The target is ribosome-binding factor A from unclassified Candidatus Dependentiae.

Target sequence: MKSVSEIKRARKESQLQRVVSQLLLEQTLDDPILKGIFVNRAELNPKKTVCTVLFYSELGKEHFEKILQHLILYKPSLRSAIAREVPGRYTPDIVFRYDDQLIKQLALENLIESLKD

Starting binder sequence: QEEESEGDVRVHIEYASAKASAEAREVVRRIVRKIRRELRRRGIKRYEIYIKQSGPSPNFYKVVLIRFPDGRKAALFYRVSEKDLEFDLEIR

Backbone model:
């Protein structure tokens, strides 16, 4: 059975993912550099002091790395939006990373799907 | 990226993969139909929908922004399961 602490952290992660994704979509309308970059998930460390936003790009990790310094410019706006919309005493620091684990998961899912066909 | 228009409604969709599955595309179409149905019920016929699908499979979430001519907006976040497609559309 999952603990109350684990359930609360998962709910906050979902809220963080929503807020970050919505703000970055709004910014994409006026900032074409953000096209082709997708938020996959958000993770909180156990202390809830750091939120890692995990990204995906079909063009690969190199594309993400090229635009990372541009993404960093959005950290203040993201922290402000999180402070307004996500319940909590403190707003976590935000870190941007590429979702390397997603690539492995997608490869497995594609293999499984091909066996069903 | 895909664009569709029908009457005074424009829909802009960005999939995480150029090869998004037929199932993934069908989920997005269902979301668009639900939004159009709800806005029609409210008598709202002019707006733009922007959708970004977060990953290449149908199970990934979709983030949605709807813009209205008067400058108001609505934002939605749809989770993996179709049951999470129920929504309370709030225009701000």
């Amino acid at each position: 059975m999952k603990s109350v602490s684990e359930i609360k952290r998962a709910r906050k992660e979902s809220q963080l993912q929503r807020v970050v994704s919505q703000l970055l979509l709004e910014q994409t309308l006026d900032d074409p550099i953000l096209k082709g970059i997708f938020v996959n998930r958000a993770e909180l460390n156990p202390k809830k002091t750091v939120c890692t936003v995990l990204f995906y790009s079909e063009l690969g990790k190199e594309h993400f790395e090229k635009i990372l310094q541009h993404l960093i410019l959005y950290k203040p706006s993201l922290r402000s939006a999180i402070a307004r919309e996500v319940p909590g005493r403190y707003t976590p620091d935000i870190v941007f990373r590429y979702d390397d684990q997603l690539i492995k998961q997608l490869a497995l899912e594609n293999l499984i799907e091909s066996l069903k066909d | 990226q895909e664009e569709e228009s029908e009457g005074d409604v424009r829909v802009h969709i960005e999939y995480a993969s150029a090869k998004a599955s037929a199932e993934a595309r069908e989920v997005v179409r269902r979301i668009v139909r639900k939004i159009r149905r709800e806005l029609r019920r409210r008598g709202i016929k002019r707006y733009e929908i922007y959708i970004k699908q977060s990953g290449p499979s149908p199970n990934f979430y979709k983030v949605v922004l709807i813009r209205f001519p008067d400058g108001r907006k609505a934002a939605l976040f749809y989770r993996v399961s179709e049951k999470d497609l129920e929504f309370d559309l709030e225009i701000r």

All structures and binding outcomes here are predictions from modeled target–binder complexes, not measurements.

Provided Leu65Gln/Ala75Ser/Phe77Tyr is present, the starting binder's hold on the target is predicted to loosen. Leu65, on binder strand 4, lies against target Leu25, Glu26 and Leu29, whereas Gln65 only grazes them. On strand 5, Ser75 trades contact with target Gln22 for a hydrogen bond to Glu26, and Tyr77 shifts from target Gln17 toward Ser21 and Gln22 while keeping Arg18. Poorer cover of the target's leucines may contribute to the loss. The starting design remains the incumbent.

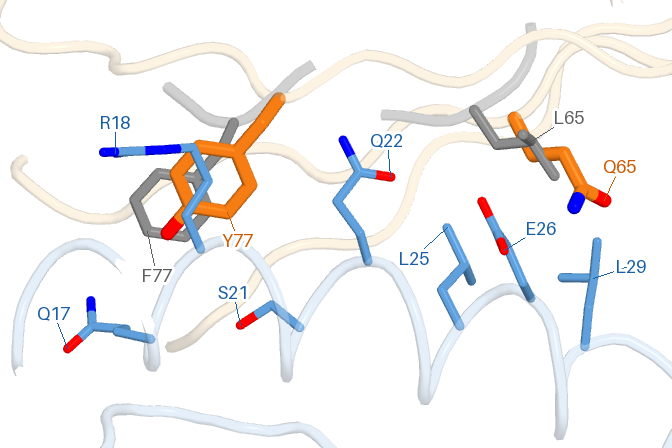
Phe77Tyr and Leu65Gln near target Gln17, Arg18, Gln22, Leu25 and Leu29, with old side chains in gray, new ones in orange and target residues in blue. The close-ups each come from a single predicted structure, whose polar contacts are dashed; some don't hold up in repeat predictions, and the text doesn't count them.

Introduced into the incumbent, Lys52Asn/Leu76Phe produces a large loss in predicted binding. Lys52, on binder strand 3, rests against target Leu25 and Phe38 and hydrogen-bonds to Thr28 and the backbone of Leu34 and Ile37. Asn52 keeps the nonpolar contacts but none of these bonds, probably because it is too short. Binder residue 76 makes only marginal contact with target Gln22 in either form.

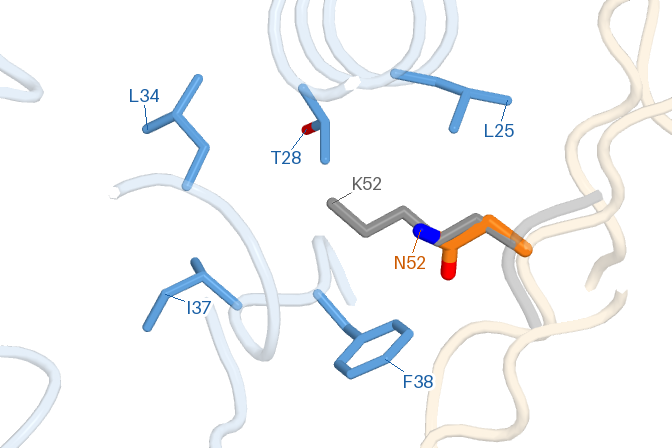
Lys52Asn with target Leu25, Thr28, Leu34, Ile37 and Phe38.

Of the incumbent and the Ala16Asn/Ala75Leu variant, the better predicted binder is the variant. Asn16, in a binder loop, meets target Phe38 and Tyr56 as alanine does. The longer Leu75 extends from target Gln22 to Glu26, plausibly covering more of that helix. Binder Gly55 also gains a backbone hydrogen bond with target Val39, and binder Arg67 a salt bridge with target Asp30, although contacts with target Leu102 and Leu106 lapse. Neither edit can be credited alone, and both are carried forward in the new incumbent.

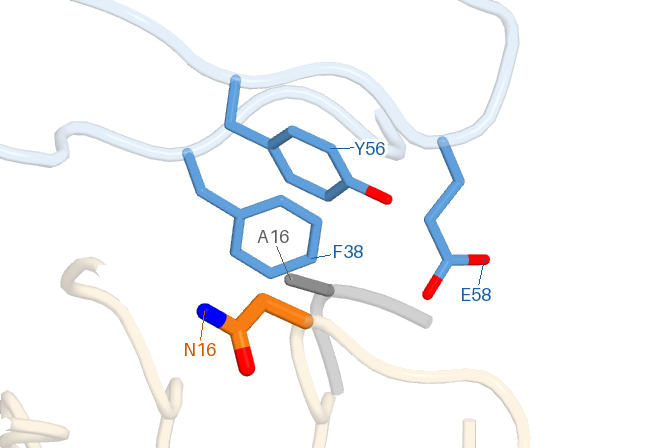
Ala16Asn with target Phe38, Tyr56 and Glu58.

With Leu65Lys/Leu75His present, the binder's hold is expected to loosen sharply. The incumbent's Leu65 covers target Leu25 and Leu29, and its Leu75 covers target Gln22 and Glu26. The variant has no reliable modeled placement, so its contacts are unknown. A charged and a polar side chain may be poor substitutes on a surface that leucines cover well.

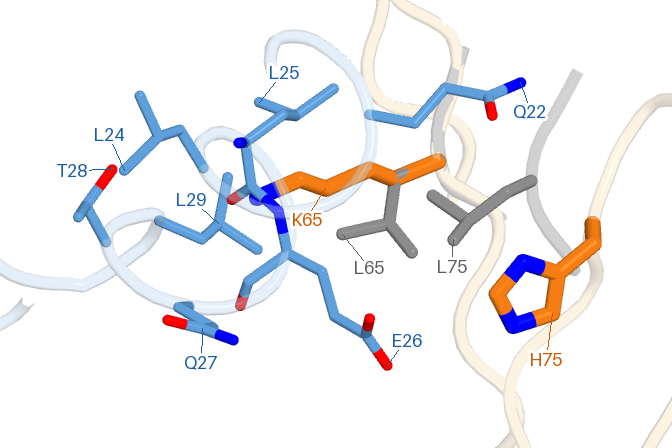
Leu65Lys/Leu75His laid onto the earlier design's pose, with target Gln22, Leu25, Glu26 and Leu29.

Added to the incumbent, Ser54Tyr/Phe77Tyr lowers predicted binding. Ser54, on binder strand 3, hardly reaches target Phe38 and Val39, while Tyr54 presses against both and against Ser21. Tyr77 adds target Gln22 to its contact with Arg18. However, binder Asn16, Pro56 and Tyr61 lose contact with target Tyr56, Asn40 and Ser21, respectively, which suggests that the added bulk displaces neighboring parts of the interface.

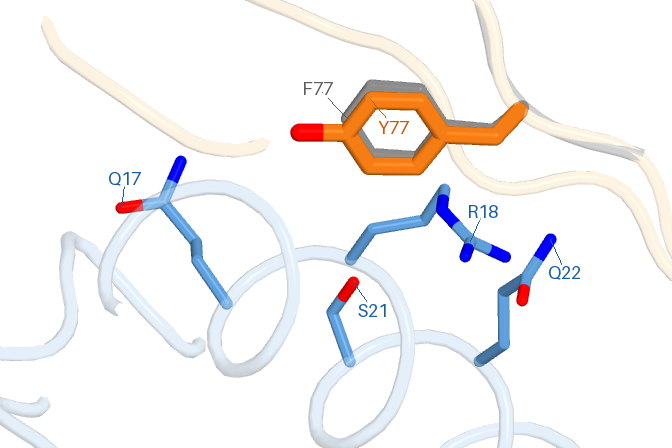
Phe77Tyr with target Gln17, Arg18, Ser21 and Gln22.

Between the incumbent and the Phe60Met/Val64Ala variant, the incumbent is predicted to bind far better. Binder loop residue 60 has no stable target contact in either form, and strand 4 residue 64 only brushes target Leu25. Elsewhere, the backbone bond from binder Gly55 to target Val39 disappears, although binder Ser54 gains a bond there. Direct contacts do not explain so large a loss. Alanine, which favors strands less than valine does, may weaken the binder's sheet.

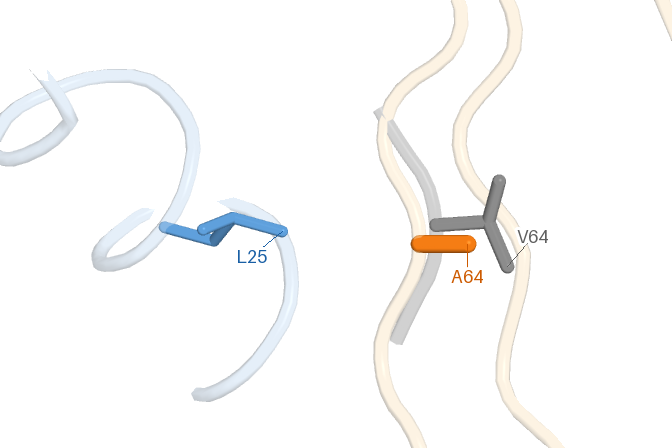
Val64Ala with target Leu25.

If Glu14Leu/Lys52Ala is present, the modeled hold on the target loosens greatly. Glu14, on binder strand 2, hydrogen-bonds to the backbone of target Gly36, and Lys52 to that of target Ile37. Leu14 and Ala52 still touch target Phe38, but their side chains cannot form such bonds. Nonpolar contact alone seems insufficient beside this loop, whose backbone offers polar partners.

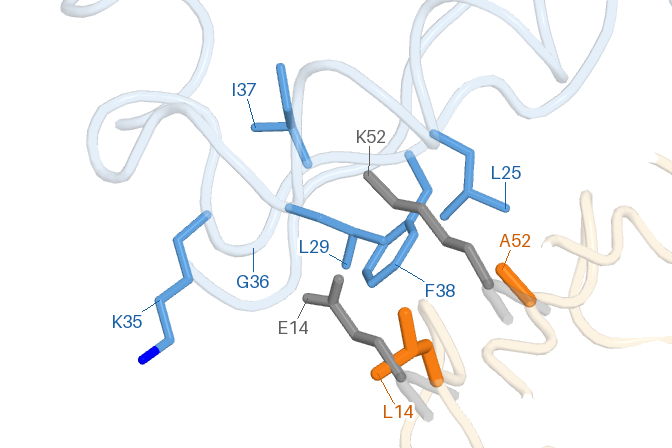
Glu14Leu/Lys52Ala with target Lys35, Gly36, Ile37 and Phe38.

In the incumbent, Asn16Val/Gln53Trp/Lys73His causes a large drop in computed binding. Before the edits, binder Asn16 contacts target Phe38 and Tyr56, Gln53 on strand 3 skims target Phe38, and Lys73 on strand 5 forms a salt bridge with target Glu26. The variant cannot be placed with confidence. Histidine, shorter and mostly neutral, would be unlikely to keep the salt bridge, but the other edits may matter as much.

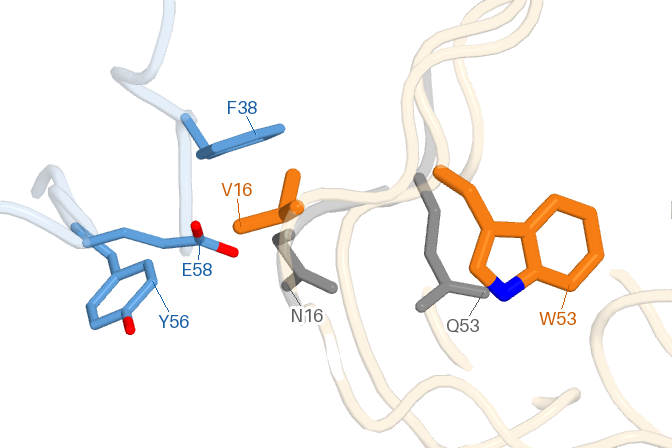
Asn16Val/Gln53Trp laid onto the earlier design's pose, with target Phe38, Tyr56 and Glu58.

Of the incumbent and the Leu65Ile/Leu76Val variant, the incumbent is by far the better predicted binder. Binder Leu65 covers target Leu25 and Leu29, and the backbone of binder Leu76 hydrogen-bonds to target Gln22. The variant yields no dependable pose. Both replacements are hydrophobic but branch close to the backbone, so side-chain shape appears to matter at one or both sites.

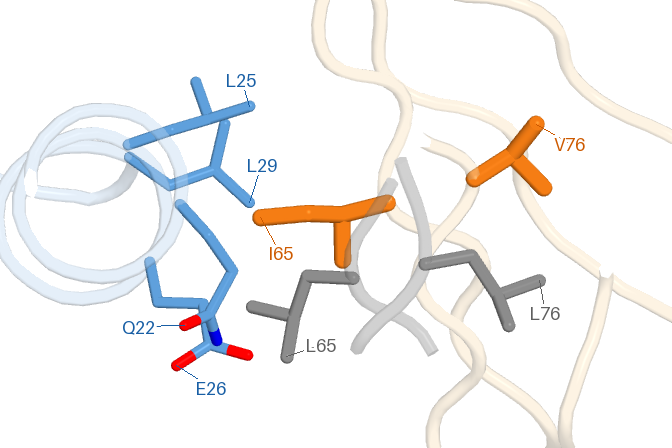
Leu65Ile/Leu76Val with target Gln22, Leu25, Glu26 and Leu29.

Provided Ala18Ser/Ile35Val/Tyr50Phe is present, the binder's hold is predicted to tighten. Ala18, in a binder loop, has no lasting target contact in the incumbent, whereas Ser18 hydrogen-bonds to target Glu58 through both backbone and side chain. Phe50, on strand 3, keeps tyrosine's contact with target Leu29, and residue 35 in the binder's helix stays out of the interface. Binder Ser54 and Gly55 gain bonds to the target strand at Val39 and Asn40, while a few packing contacts lapse. The new polar links are a plausible source of the gain, though no edit is isolated. All three edits are carried forward in the new incumbent.

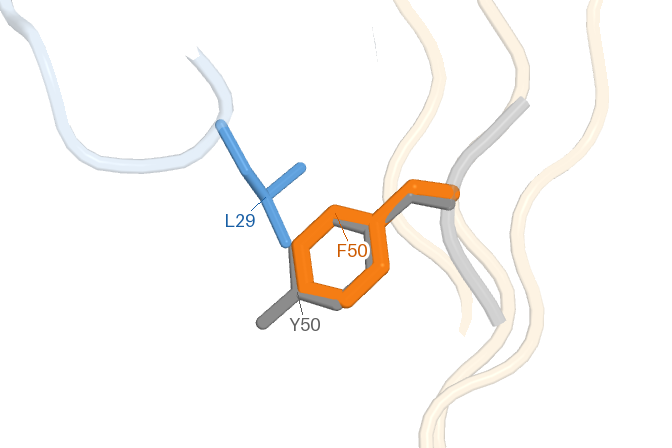
Tyr50Phe with target Leu29.

Introduced into this incumbent, Tyr15Phe/Lys52Gln/Pro56Phe produces a steep loss in predicted binding. In the binder's loops, Tyr15 lies at the fringe of target Phe38 and Pro56 rests on target Leu102. Binder Lys52 bonds to the backbone of target Ile37. The variant's position on the target is uncertain, but the result fits the earlier losses with shorter, uncharged residues in place of Lys52.

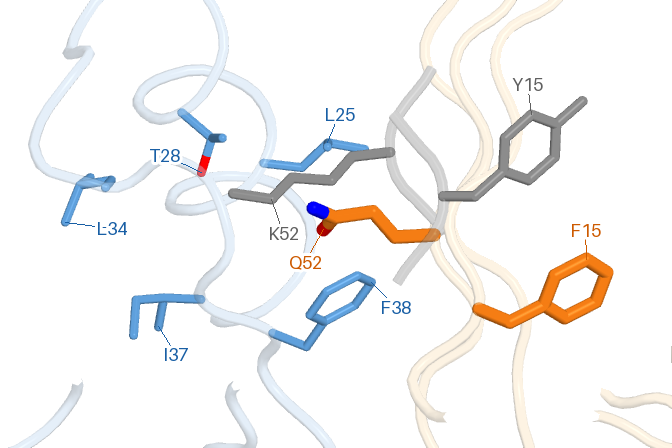
Lys52Gln/Tyr15Phe with target Leu25, Thr28, Leu34, Ile37 and Phe38.

Compared with the Gln53Leu/Leu75Asn/Phe77Trp variant, the incumbent is much the better modeled binder. Binder residue 53 remains peripheral to target Phe38. Asn75 adds hydrogen bonds to target Gln22 and Glu26, and Trp77 reaches target Val19 as well as Arg18 and Gln22. Binder Arg79, however, loses its bonds to target Ser14 and Gln17. The larger ring may disturb that end of strand 5, and the new polar contacts evidently do not compensate.

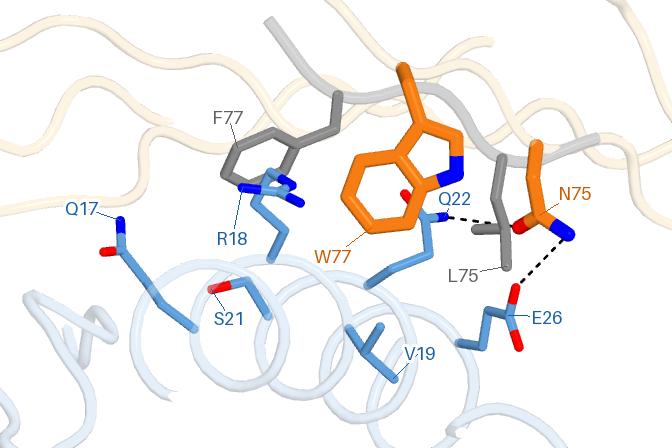
Phe77Trp/Leu75Asn with target Gln17, Arg18, Val19, Gln22 and Glu26.

With Ser54Asn/Leu76Val/Phe77Tyr present, the hold on the target is expected to weaken greatly. Asn54 touches target Val39 without serine's bond to its backbone, and binder Gly55 loses its bond to target Asn40. Val76 gives up the backbone bond to target Gln22, while Tyr77 adds contact with target Ser21. Hydrogen bonds are thus lost at both the target's strand and its helix, which may outweigh the extra packing.

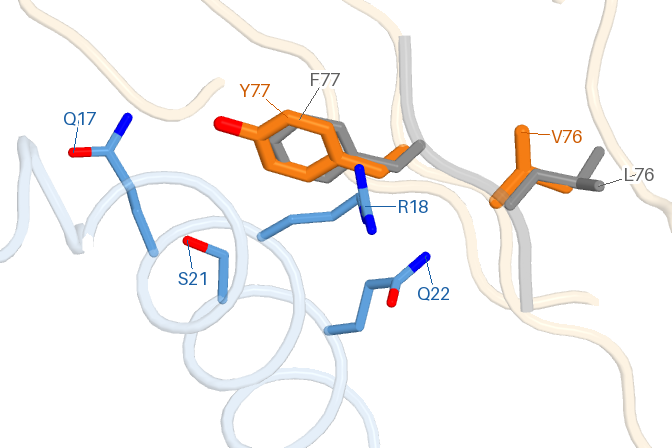
Phe77Tyr/Leu76Val with target Gln17, Arg18, Ser21 and Gln22.

Placed in the incumbent, Pro56Phe/Val64Ala reduces computed binding. Phe56 extends proline's contact with target Leu102 to Tyr56 and Leu106, and Ala64 stays marginal to target Leu25. Binder Arg79 loses its bond to the backbone of target Ser14. The contacts do not readily explain the loss, which could instead reflect a less rigid loop without proline or a weaker strand without valine.

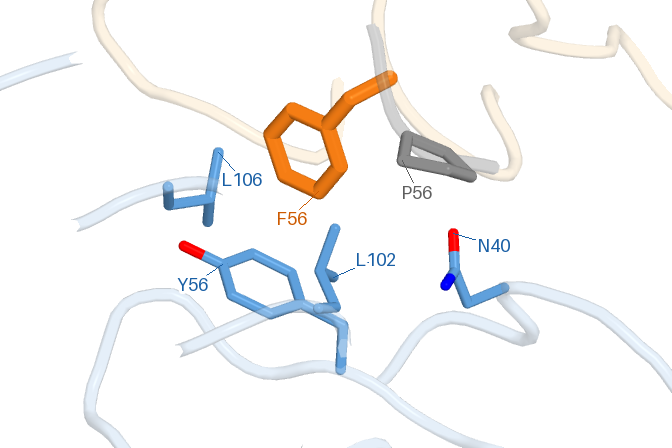
Pro56Phe with target Asn40, Tyr56, Leu102 and Leu106.

Of the incumbent and the Lys52Glu/Leu75Gly variant, the incumbent is predicted to bind far more strongly. Binder Lys52 engages target Ile37 and Phe38, and binder Leu75 lies on target Gln22. No trustworthy pose emerges for the variant. Glutamate cannot replace lysine as a donor to a backbone carbonyl, and glycine removes a packing side chain while making the strand more flexible, so either could be responsible.

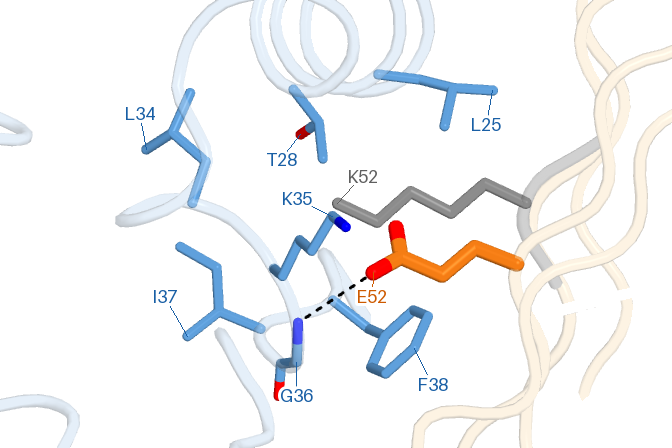
Lys52Glu with target Leu34, Lys35, Gly36, Ile37 and Phe38.

Provided Ser54Asn/Phe77Tyr is present, the modeled hold loosens markedly. Asn54 exchanges the bond to target Val39 for contact with Phe38. Binder Glu14 and Lys52 lose their contact with that ring, and binder Gly55 its bond to target Asn40. Tyr77 gains a hydrogen bond to target Gln17, apparently without offsetting these changes. This pair is therefore unfavorable even with binder Leu76 intact.

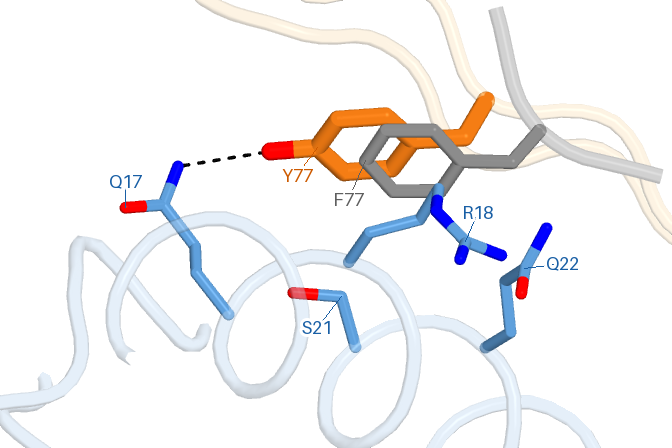
Phe77Tyr with target Gln17, Arg18, Ser21 and Gln22.

Introduced into the incumbent, Ser18Asn/Tyr61His produces a loss in predicted binding. Asn18 keeps none of serine's hydrogen bonding to target Glu58, and His61, on binder strand 4, withdraws from target Gln17, which tyrosine covers. Binder Ser54 gains bonds to target Gln17 and Ser21, but binder Gly55 and Arg79 lose some of theirs. The result is consistent with a preference for a short hydroxyl side chain beside target Glu58.

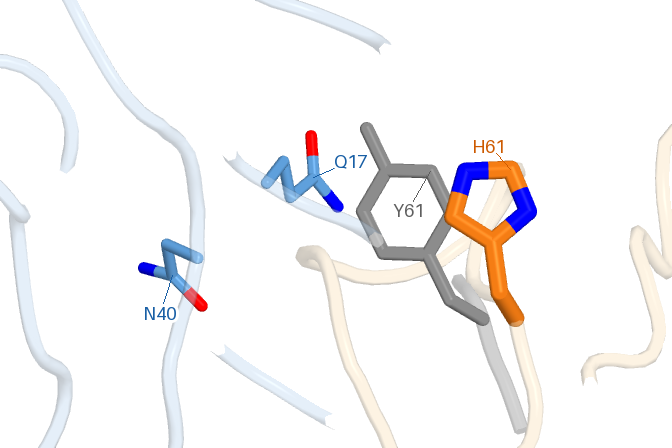
Tyr61His with target Gln17 and Asn40.

Between the incumbent and the Glu26Arg/Ser54Asn/Val64Ala variant, the prediction strongly favors the incumbent. The binder's own residue 26, in its helix, has no persistent target contact in either form, and Ala64 remains marginal to target Leu25. Here Asn54 keeps the bond to target Val39, while binder Arg79 loses its bonds to target Ser14 and Gln17. Contacts at the edited sites do not account for the loss.

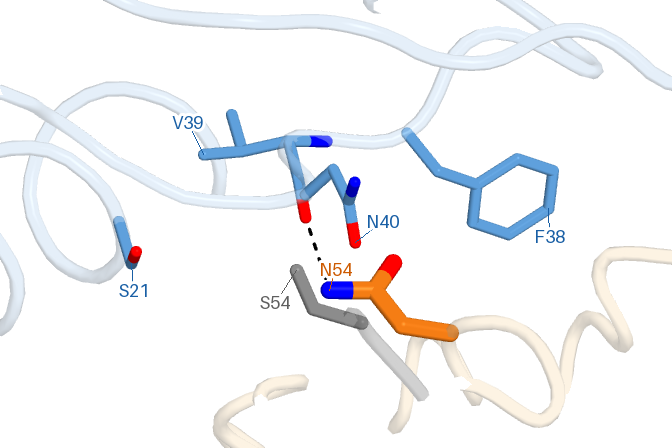
Ser54Asn with target Ser21, Phe38, Val39 and Asn40.

If Asn16Ala/Ser18Ala/Ser54Gln is present, the binder's hold is predicted to loosen substantially. Ala16 still meets target Phe38, and Ala18 keeps only the backbone bond to target Glu58. Gln54 retains the bond to target Val39, but binder Gly55 loses its bond to target Asn40. Binder Arg79 leaves target Ser14 and sits near the like charge of target Arg18. Every larger residue tried at binder position 54 accompanies a loss, which suggests limited room there regardless of whether the Val39 bond survives.

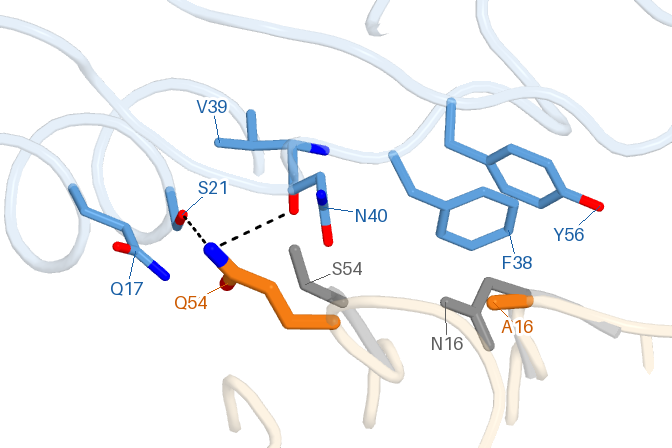
Ser54Gln/Asn16Ala with target Phe38, Val39, Asn40 and Tyr56.

The best design overall carries Ala16Asn/Ala18Ser/Ile35Val/Tyr50Phe/Ala75Leu. It is predicted to bind better than the starting design, and its interface is modeled with confidence.

Final binder sequence: QEEESEGDVRVHIEYNSSKASAEAREVVRRIVRKVRRELRRRGIKRYEIFIKQSGPSPNFYKVVLIRFPDGRKALLFYRVSEKDLEFDLEIR

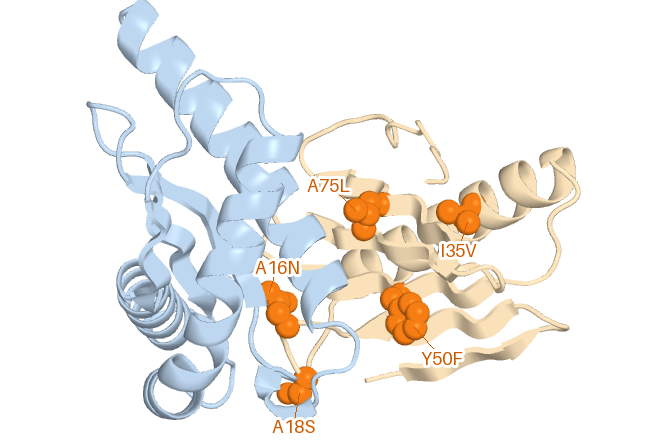
The whole final complex, with the target in pale blue, the binder in pale orange and side chains that differ from the start as orange spheres.

The predictions favor a binder sheet that lays nonpolar side chains along the target's helix from Gln17 to Glu26 and the adjoining Leu29. Binder Phe50, Tyr61, Val63, Leu65, Leu75 and Phe77 supply this cover, and the backbone of Leu76 bonds to target Gln22. Polar and charged partners border it: binder Arg79 for target Ser14 and Gln17, Lys73 for target Glu26, and Arg67 for target Asp30. Binder Arg92 makes a further salt bridge with target Glu85.

Along the target's loop and strand from Gly36 to Asn40, the predictions favor hydrogen bonding combined with packing around Phe38. Binder Glu14 and the long, positively charged Lys52 provide both, Asn16 adds packing, and the small Ser54 and Gly55 bond to the strand. Binder Ser18 offers a hydroxyl to target Glu58, and Pro56 meets target Leu102.

The predictions disfavor variants that replace binder Lys52, Leu65 or Leu76, enlarge Ser54 or Phe77, put a polar residue or glycine at position 75, or trim Val64 despite its scant contact. Because edits always occur in combination, these are recurring patterns rather than isolated effects. Across them, added contact at one site often comes with weaker predicted binding, particularly when existing contacts elsewhere are lost.